# A minibinder against the strands and loops of PilZ

The site on the pilus assembly protein PilZ from Sphingomonadaceae posed a problem of mixed chemistry. Aromatic and aliphatic side chains lay among several glutamates and an arginine, spread over β-strands and adjoining loops. A binder had to cover nonpolar surface while accommodating charges of both signs, which are costly to remove from water without a partner.

Target sequence: MAFASEQQQADARRHGRHRIMLAATFFSVHGEANGVLLDVSQGGAMLSASPPPPVGCRLLLERQNLEIPGIVRWVEGNRFGVQFEEPLSEPIVMALVSKGSQHNAN

Starting minibinder, 71 residues: MSERQFRRLVFLTRTYVRDGGLRGLMSRRDFRSFLRQLREYLTSPRGRRDPEEVRNMTPEQLIEAFLRLIQ

Predicted structure:
């Protein structure tokens, strides 16, 4: 039996997170704010904003007609981590990180 | 009301229920705007309530009435 590609398996394991730099909006009881989406997985995202929302803040992450509810779990400097209320499907993660180019998303 | 405004209104209303209130979390201006949007929806064709009735509702009554409509 030939070995399966070890690099492909390692890449799949490492690519549960998508490292990006994309404009996004988030909405909360503090109002609407602009941020930069830096990292996305099925369970959550990392963003930057000035100022960031406080820990415990519930928000809607808004991008490309997607509106994803989550809660801020940590804040470090201008960066913050959001846990999604429900894990996203892989197609939704791909749609969220799409730049609108030809990528085989949606 | 736009679809985006409606979805944000639903979000705020559900956050109120989940977190036990919004007054300490938002400015007075934003809270008044939130209540105004609830009143507008309740008197719309979907809400069907009389404007005078809605004007006299407390914030809690507005929220409960809205939740019944979207539930």
């Amino acid at each position: 039996m030939a070995f399966a590609s070890e690099q492909q398996q390692a890449d799949a394991r490492r690519h549960g997170r998508h490292r990006i730099m994309l404009a996004a909006t988030f909405f909360s009881v503090h109002g609407e704010a602009n941020g930069v989406l830096l990292d996305v997985s099925q369970g959550g995202a990392m963003l930057s904003a000035s100022p960031p929302p406080p820990v415990g803040c519930r928000l809607l992450l808004e991008r490309q007609n997607l509106e994803i509810p989550g809660i801020v779990r940590w804040v470090e400097g201008n960066r913050f981590g959001v846990q999604f209320e429900e894990p996203l499907s892989e197609p939704i993660v791909m749609a969220l990180v799409s730049k609108g180019s030809q990528h085989n998303a949606n | 009301m736009s679809e985006r405004q409606f979805r944000r209104l639903v979000f705020l209303t559900r956050t109120y229920v989940r977190d036990g209130g919004l007054r300490g979390l938002m400015s007075r201006r934003d809270f008044r705007s939130f209540l105004r949007q609830l009143r507008e929806y309740l008197t719309s064709p979907r809400g069907r309530r009389d404007p005078e009735e809605v004007r006299n509702m407390t914030p809690e009554q507005l929220i409960e009435a809205f939740l019944r409509l979207i539930q």

All structures and outcomes described here were predicted by a model, and none was measured in an experiment.

In the starting design, the binder's first helix lay against the target's strands, meeting Phe27, Leu59, Leu60 and the charged residues around them. The binder loop after that helix reached target Val29 and His30. Each trial made one or two substitutions in the parent, meaning the best design up to that point, and was compared with it.

## The first helix and the target's strands

Trial 1 changed binder Arg8 to Ile and Leu12 to Tyr, one helical turn apart. Arg8 had rested against target Phe27 and Glu32 and formed salt bridges with Glu32 and Glu62, while Leu12 had touched Phe27 and Val29. The pair was computed to be strongly unfavorable. No reliable bound arrangement emerged, so the new contacts were unknown. Lost charge pairing or crowding by the tyrosine ring could each have been responsible.

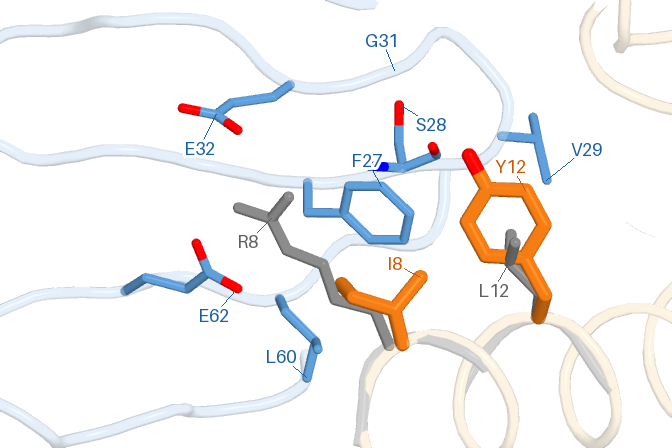
Arg8 to Ile and Leu12 to Tyr are laid onto the parent's pose near target Phe27, Val29, Glu32 and Glu62, with old side chains gray, new ones orange and target residues blue. Each close-up shows one of several predicted models, with close polar atoms joined by dashes; a bond that most other predictions lack is treated as absent in the text.

In trial 2, binder Arg8 to Gln was combined with Phe11 to Tyr. Arg8 had paired with the target glutamates, and Phe11 had nestled among target Phe27, Ser28, Arg58, Leu59 and Leu60. This variant was also computed to be unfavorable by a wide margin. Gln8 still touched Phe27 and hydrogen-bonded to Glu62, but the salt bridges were gone. Tyr11 stayed against Phe27, Leu59 and Leu60 and gained a hydrogen bond to the Leu59 backbone, while losing Ser28 and Arg58. The new hydrogen bonds apparently did not repay what was given up.

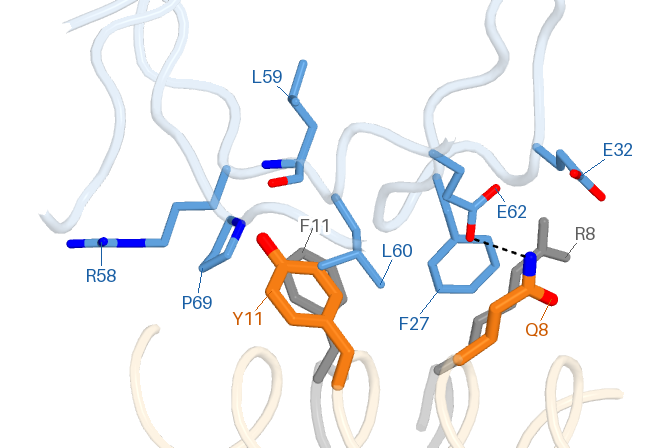
Arg8 to Gln and Phe11 to Tyr are shown with target Phe27, Glu32, Leu59, Leu60 and Glu62.

Trial 3 made a single substitution farther along the helix, Arg18 to Lys. The binder arginine had formed a salt bridge with target Glu85 while lying against the like-charged Arg58. The change was computed to be about neutral, and the parent was retained. Lys18 reproduced the same contacts, suggesting that either long, positive side chain could serve here.

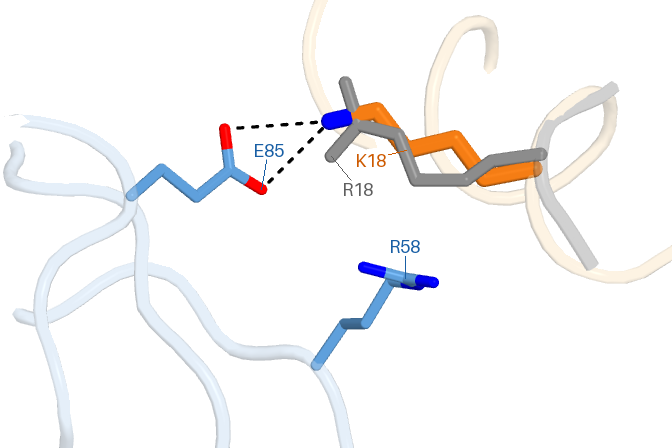
Arg18 to Lys is shown beside target Arg58 and Glu85.

Binder Arg7 to Tyr and Phe11 to Met made up trial 4. Arg7 had lain along target Glu67 in a salt bridge, and Phe11 had occupied the patch around Phe27 and Leu60. Together they were computed to be highly unfavorable, and the binder could not be placed with confidence. Tyrosine carries no positive charge, and methionine, though nonpolar, lacks a flat, rigid ring. Either loss may have mattered.

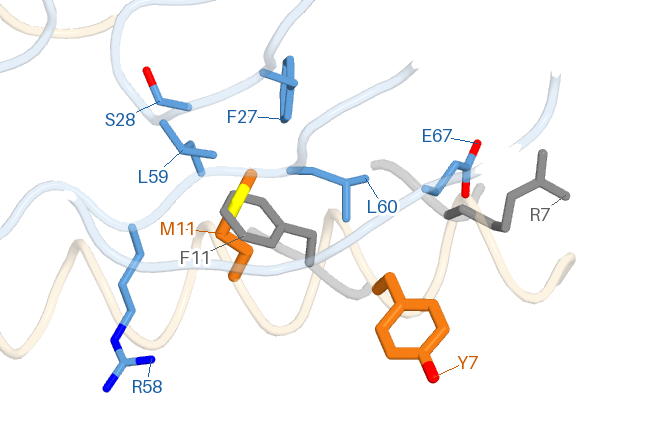
Arg7 to Tyr and Phe11 to Met appear with target Phe27, Leu59, Leu60 and Glu67.

Trial 5 changed only binder Phe11 to Gln, replacing the ring that had touched target Phe27, Ser28 and the strand from Arg58 to Leu60. The computed effect was strongly unfavorable, with no dependable model of the complex. This result could be assigned to position 11 alone. A flexible polar amide was probably a poor cover for the largely nonpolar surface beneath it.

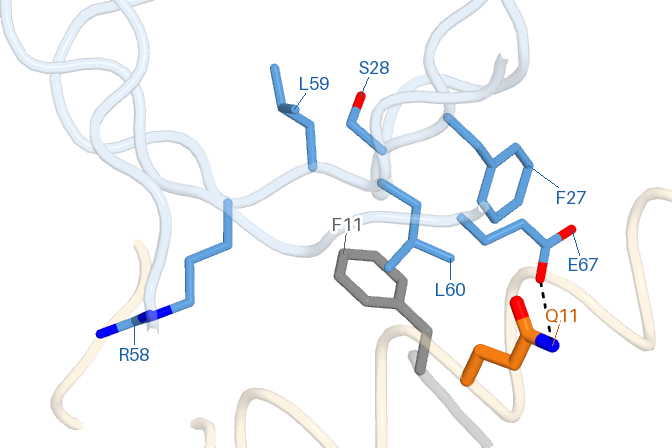
Phe11 to Gln is shown among target Phe27, Ser28, Arg58, Leu59 and Leu60.

Trial 6 paired binder Phe11 to Arg, over that same patch, with Arg18 to Lys, beside target Arg58 and Glu85. The combination was computed to be very unfavorable and gave no trustworthy placement. Since the lysine had been neutral by itself, Arg11 was the likelier cause. It would have brought a charge onto nonpolar surface and close to target Arg58.

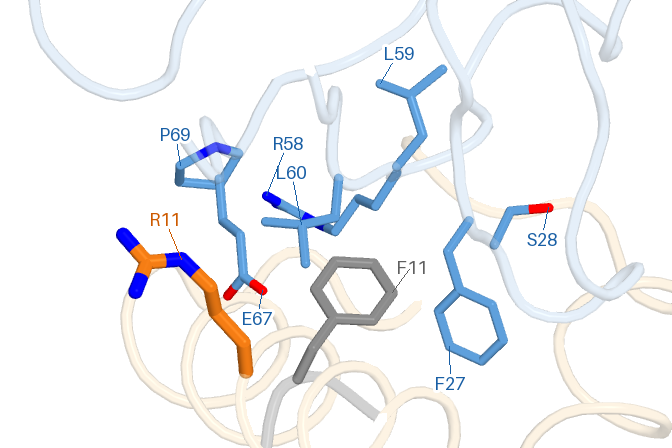
Phe11 to Arg is drawn with target Phe27, Arg58, Leu59 and Leu60.

In trial 7, the binder substitutions were Arg4 to Thr and Leu12 to Glu. Arg4, early in the helix, had made a salt bridge with target Glu62, and Leu12 had covered Phe27 and Val29. These were computed to be strongly unfavorable, leaving the bound geometry uncertain. Both made the binder less positive opposite a glutamate-rich site, and Glu12 also replaced a nonpolar contact with a charge. Their shares of the penalty could not be separated.

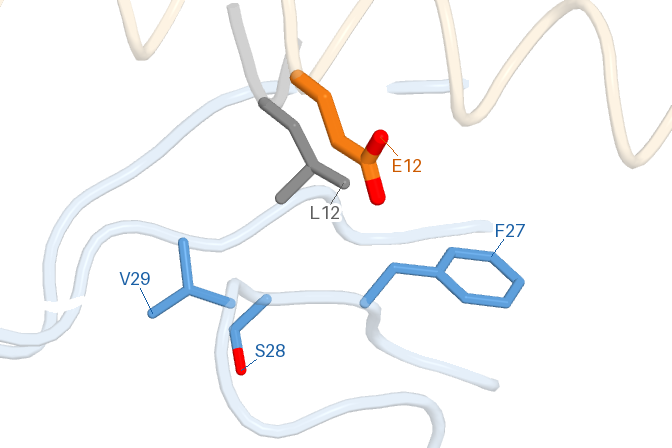
Leu12 to Glu is shown near target Phe27, Ser28 and Val29.

## The helix face and the loop beside target Val29

Trial 8 combined binder Arg8 to Trp with Leu25 to Met. Arg8 had bridged target Glu32 and Glu62. Leu25, in the loop, had leaned on target Val29 and made a backbone hydrogen bond to His30. The outcome was computed to be heavily unfavorable, and no convincing complex was obtained. A bulky, neutral indole could not have replaced the arginine's salt bridges, although a cost from the methionine was not excluded.

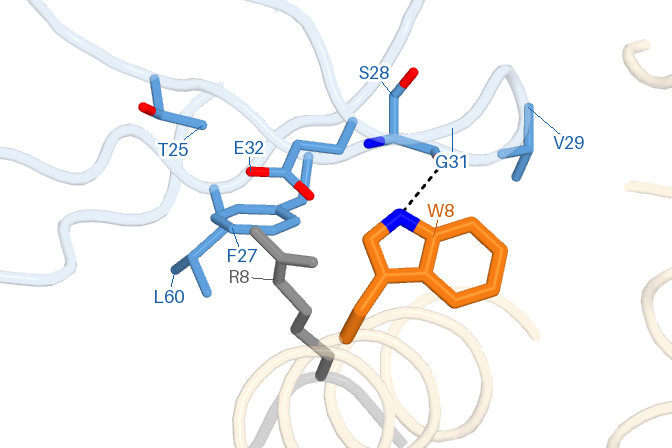
Arg8 to Trp appears with target Thr25, Phe27, Glu32 and Leu60.

Trial 9 altered the same binder positions, Arg8 to Pro and Leu25 to Phe, where the old residues had met the target's glutamates and its Val29 loop respectively. This pair too was computed to be strongly unfavorable, without a reliable pose to inspect. Proline removed the charge and, having no backbone amide hydrogen, may also have disturbed the helix. The phenylalanine's effect remained unknown.

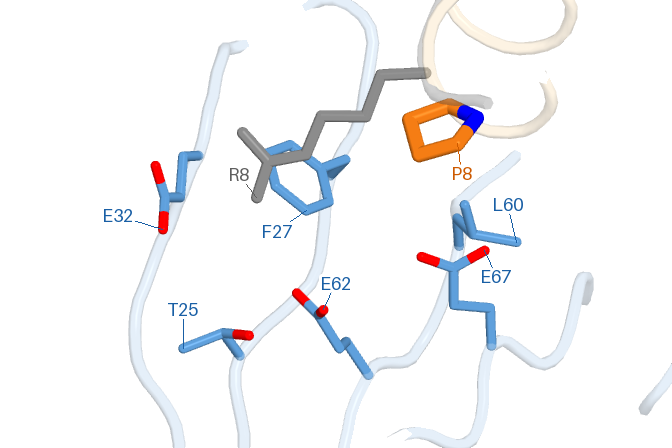
Arg8 to Pro is shown with target Phe27, Glu32, Leu60 and Glu62.

Binder Phe11 to Tyr and Leu25 to Tyr came together in trial 10. Phe11 had sat on the patch around target Phe27, and Leu25 against Val29 and His30. The variant was computed to be unfavorable. Tyr11 again touched Phe27, Leu59 and Leu60 and hydrogen-bonded to the Leu59 backbone, losing Ser28 and Arg58. Tyr25 only grazed Val29 and lacked the bond to His30. Poorer packing at either position could have explained the result.

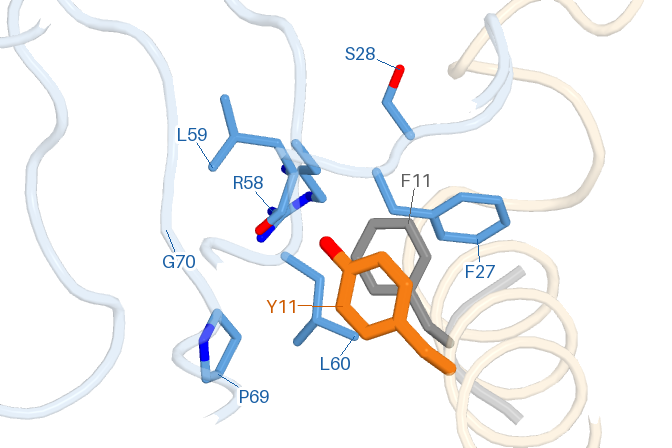
Phe11 to Tyr is drawn among target Phe27, Ser28, Arg58, Leu59 and Leu60.

Trial 11 changed binder Leu25 to Arg alone, at the loop position that had contacted target Val29 and His30. The substitution was computed to be favorable, and this design became the parent. Arg25 kept the contact with Val29 and the backbone hydrogen bond to His30, so the contacts did not explain the gain. Possibly its aliphatic stem stood in for leucine while its charged tip suited the surrounding water.

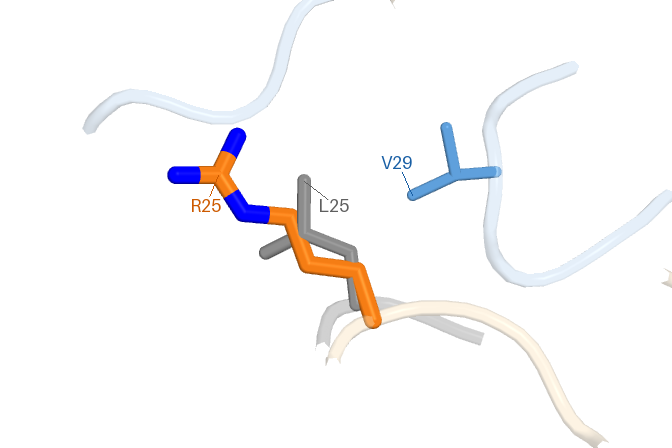
Leu25 to Arg is shown next to target Val29.

Trial 12 repeated binder Phe11 to Gln in the parent now carrying Arg25, where the ring still lay against target Phe27, Ser28 and Arg58 through Leu60. Once more it was computed to be strongly unfavorable, and the binder's position was unresolved. The altered loop evidently could not compensate for losing the ring.

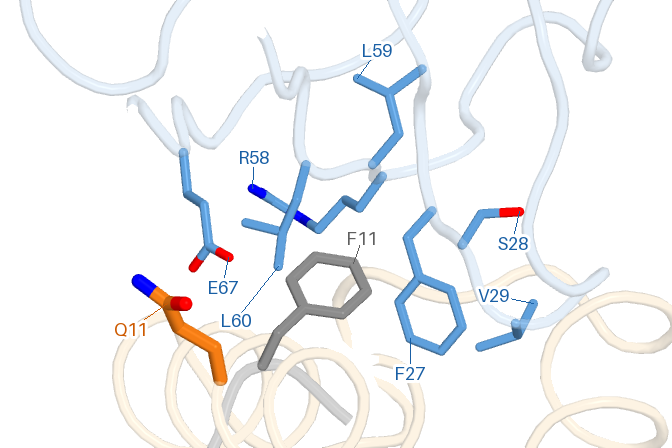
Phe11 to Gln appears with target Phe27, Val29, Arg58, Leu59 and Leu60.

In trial 13, the sole substitution was binder Arg8 to His. The arginine had touched target Phe27 and paired with Glu32 and Glu62. Histidine was computed to be unfavorable. Like the earlier glutamine, it retained Phe27 and hydrogen-bonded to Glu62 but made no salt bridge. Being shorter and mostly uncharged at neutral pH, it probably could not engage the glutamates as arginine had. Every other replacement tried here had also lacked that charge.

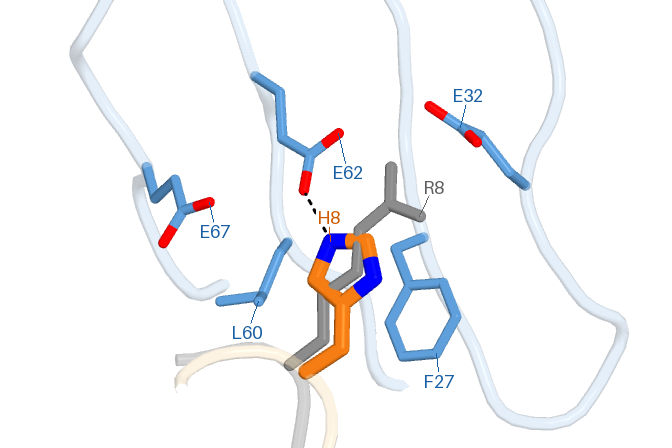
Arg8 to His is shown with target Phe27, Glu32 and Glu62.

## The flanks of the nonpolar patch and the end of the helix

Trial 14 joined binder Arg4 to Ala with Leu22 to Glu. In this parent, Arg4 had only brushed target Glu32, Glu62 and Glu67, while Leu22 in the loop had rested on Val29. The computed result was strongly unfavorable. Ala4 scarcely reached Glu67, and Glu22 had no lasting target contact. Elsewhere, binder Thr15 gained contact with Val29, but Arg8 stopped packing against Glu32 and Asp19 lost its salt bridge to target Arg58. These scattered changes suggested a shift in how the helix sat, which either substitution might have caused.

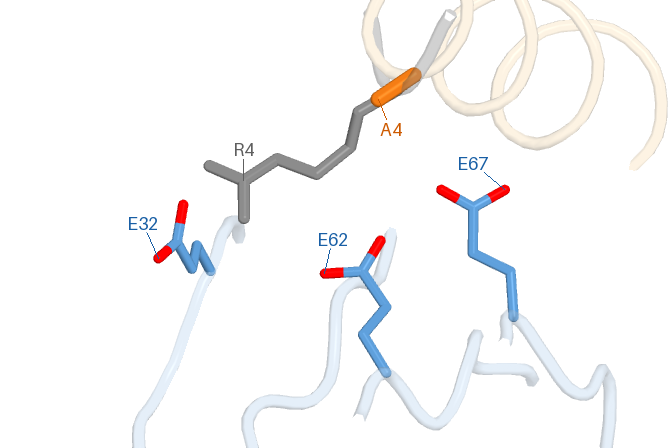
Arg4 to Ala is drawn near target Glu32, Glu62 and Glu67.

Trial 15 introduced binder Leu12 to His and Arg18 to His. The leucine had touched target Phe27 and Val29, and the arginine Arg58 and Glu85. They were computed to be unfavorable to a large degree, and no bound orientation was reliable. A polar ring on nonpolar surface and a weakened charge pair with Glu85 were both plausible causes.

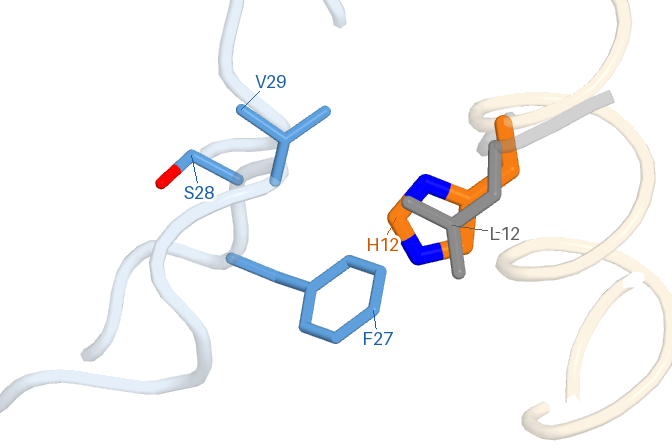
Leu12 to His is shown beside target Phe27, Ser28 and Val29.

For trial 16, binder Arg18 to Gln was accompanied by Met26 to Leu. Arg18 had paired with target Glu85 alongside Arg58, and Met26 in the loop had contacted Val29. This design was computed to be unfavorable. Gln18 made only glancing contact with Arg58 and Glu85, whereas Leu26 stayed on Val29. Binder Leu12 also lost Val29, and Arg25 lost its backbone hydrogen bond to target His30. Given the tolerance for lysine, the missing charge at position 18 was a reasonable suspect, though Leu26 might have moved the loop.

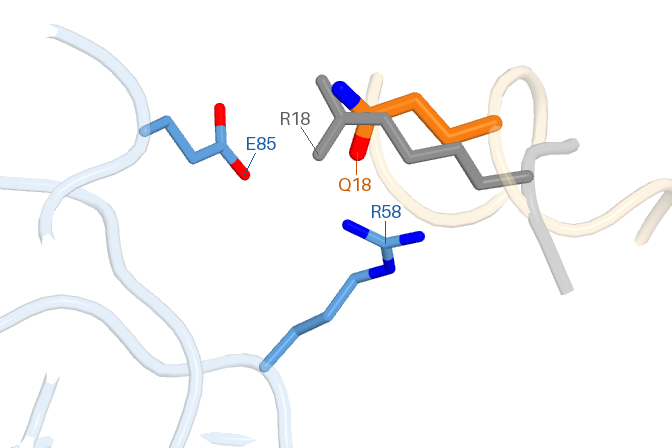
Arg18 to Gln appears with target Arg58 and Glu85.

Trial 17 changed only binder Leu12 to Asp, opposite target Phe27 and Val29. It was computed to be strongly unfavorable and yielded no credible pose. A short carboxylate would have been costly to bury against those side chains. The result suggested a need for nonpolar packing here, consistent with the paired trials containing tyrosine, glutamate or histidine at this position.

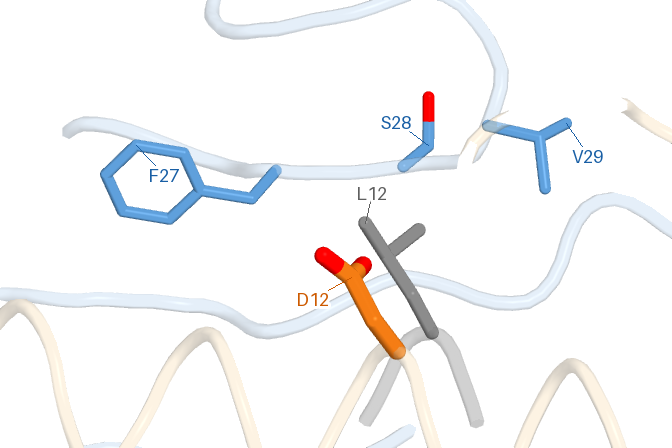
Leu12 to Asp is shown with target Phe27, Ser28 and Val29.

Trial 18 combined binder Tyr16 to Ala, in the helix, with Gly21 to Asp, in the loop. Neither old residue had been in sustained contact with the target. The pair was computed to be favorable and was carried forward. Neither new residue made a steady contact either, and Arg25 lost its backbone hydrogen bond to target His30, so the interface offered no explanation. Alanine's preference for helices or a less flexible loop might have helped the binder hold its shape, but neither substitution was tested alone.

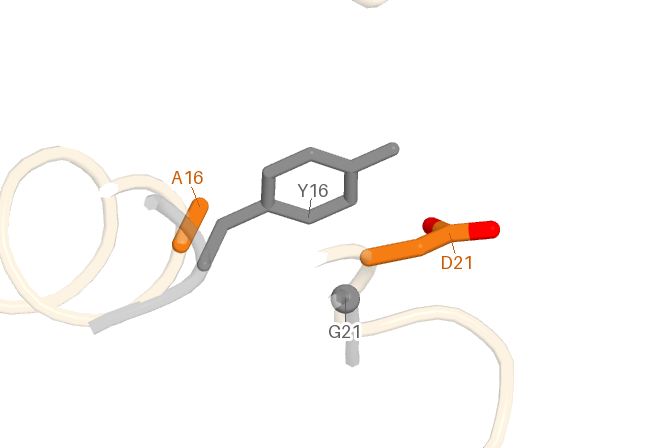
Tyr16 to Ala and Gly21 to Asp are shown, with no target residue near enough to be drawn.

## The whole interface

The best design came from trial 18 and carried Tyr16 to Ala, Gly21 to Asp and Leu25 to Arg. It was computed to be far more favorable than the starting design, and its interface was predicted with confidence.

Final sequence: MSERQFRRLVFLTRTAVRDGDLRGRMSRRDFRSFLRQLREYLTSPRGRRDPEEVRNMTPEQLIEAFLRLIQ

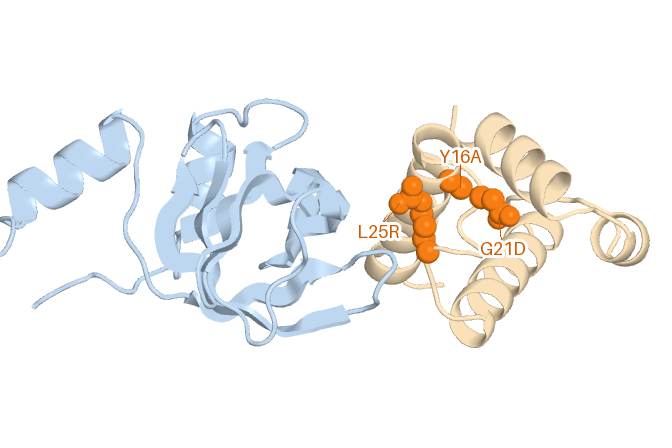
The final complex is shown with the target pale blue, the binder pale orange and the side chains that differ from the start as orange spheres.

The predictions favored a helix with a nonpolar center and matched charges around it. At the center, binder Phe11 covered target Phe27, Ser28 and Arg58 through Leu60, and binder Leu12 covered Phe27 and Val29. Glutamine at position 11 and aspartate at position 12 were each enough to incur a large computed penalty. No variant replacing either residue was favorable, even with tyrosine or methionine at position 11, although those came only with other substitutions.

Around that center, the predictions favored arginine at binder position 8, lying on target Phe27 and reaching Glu32 and Glu62. Position 18 accepted arginine or lysine opposite target Glu85. Binder Arg7 paired with target Glu67, and binder Asp19 with target Arg58, though neither was tested in isolation. In the loop, arginine was preferred to leucine at position 25 beside target Val29, and its hydrogen bond to His30 appeared dispensable.

Overall, the predictions favored keeping phenylalanine and leucine at the center, avoiding polar or charged replacements there, and not trading salt bridges for neutral hydrogen bonds. The computed gains came from the loop and from positions outside the contact face, with the helix's contact residues left intact.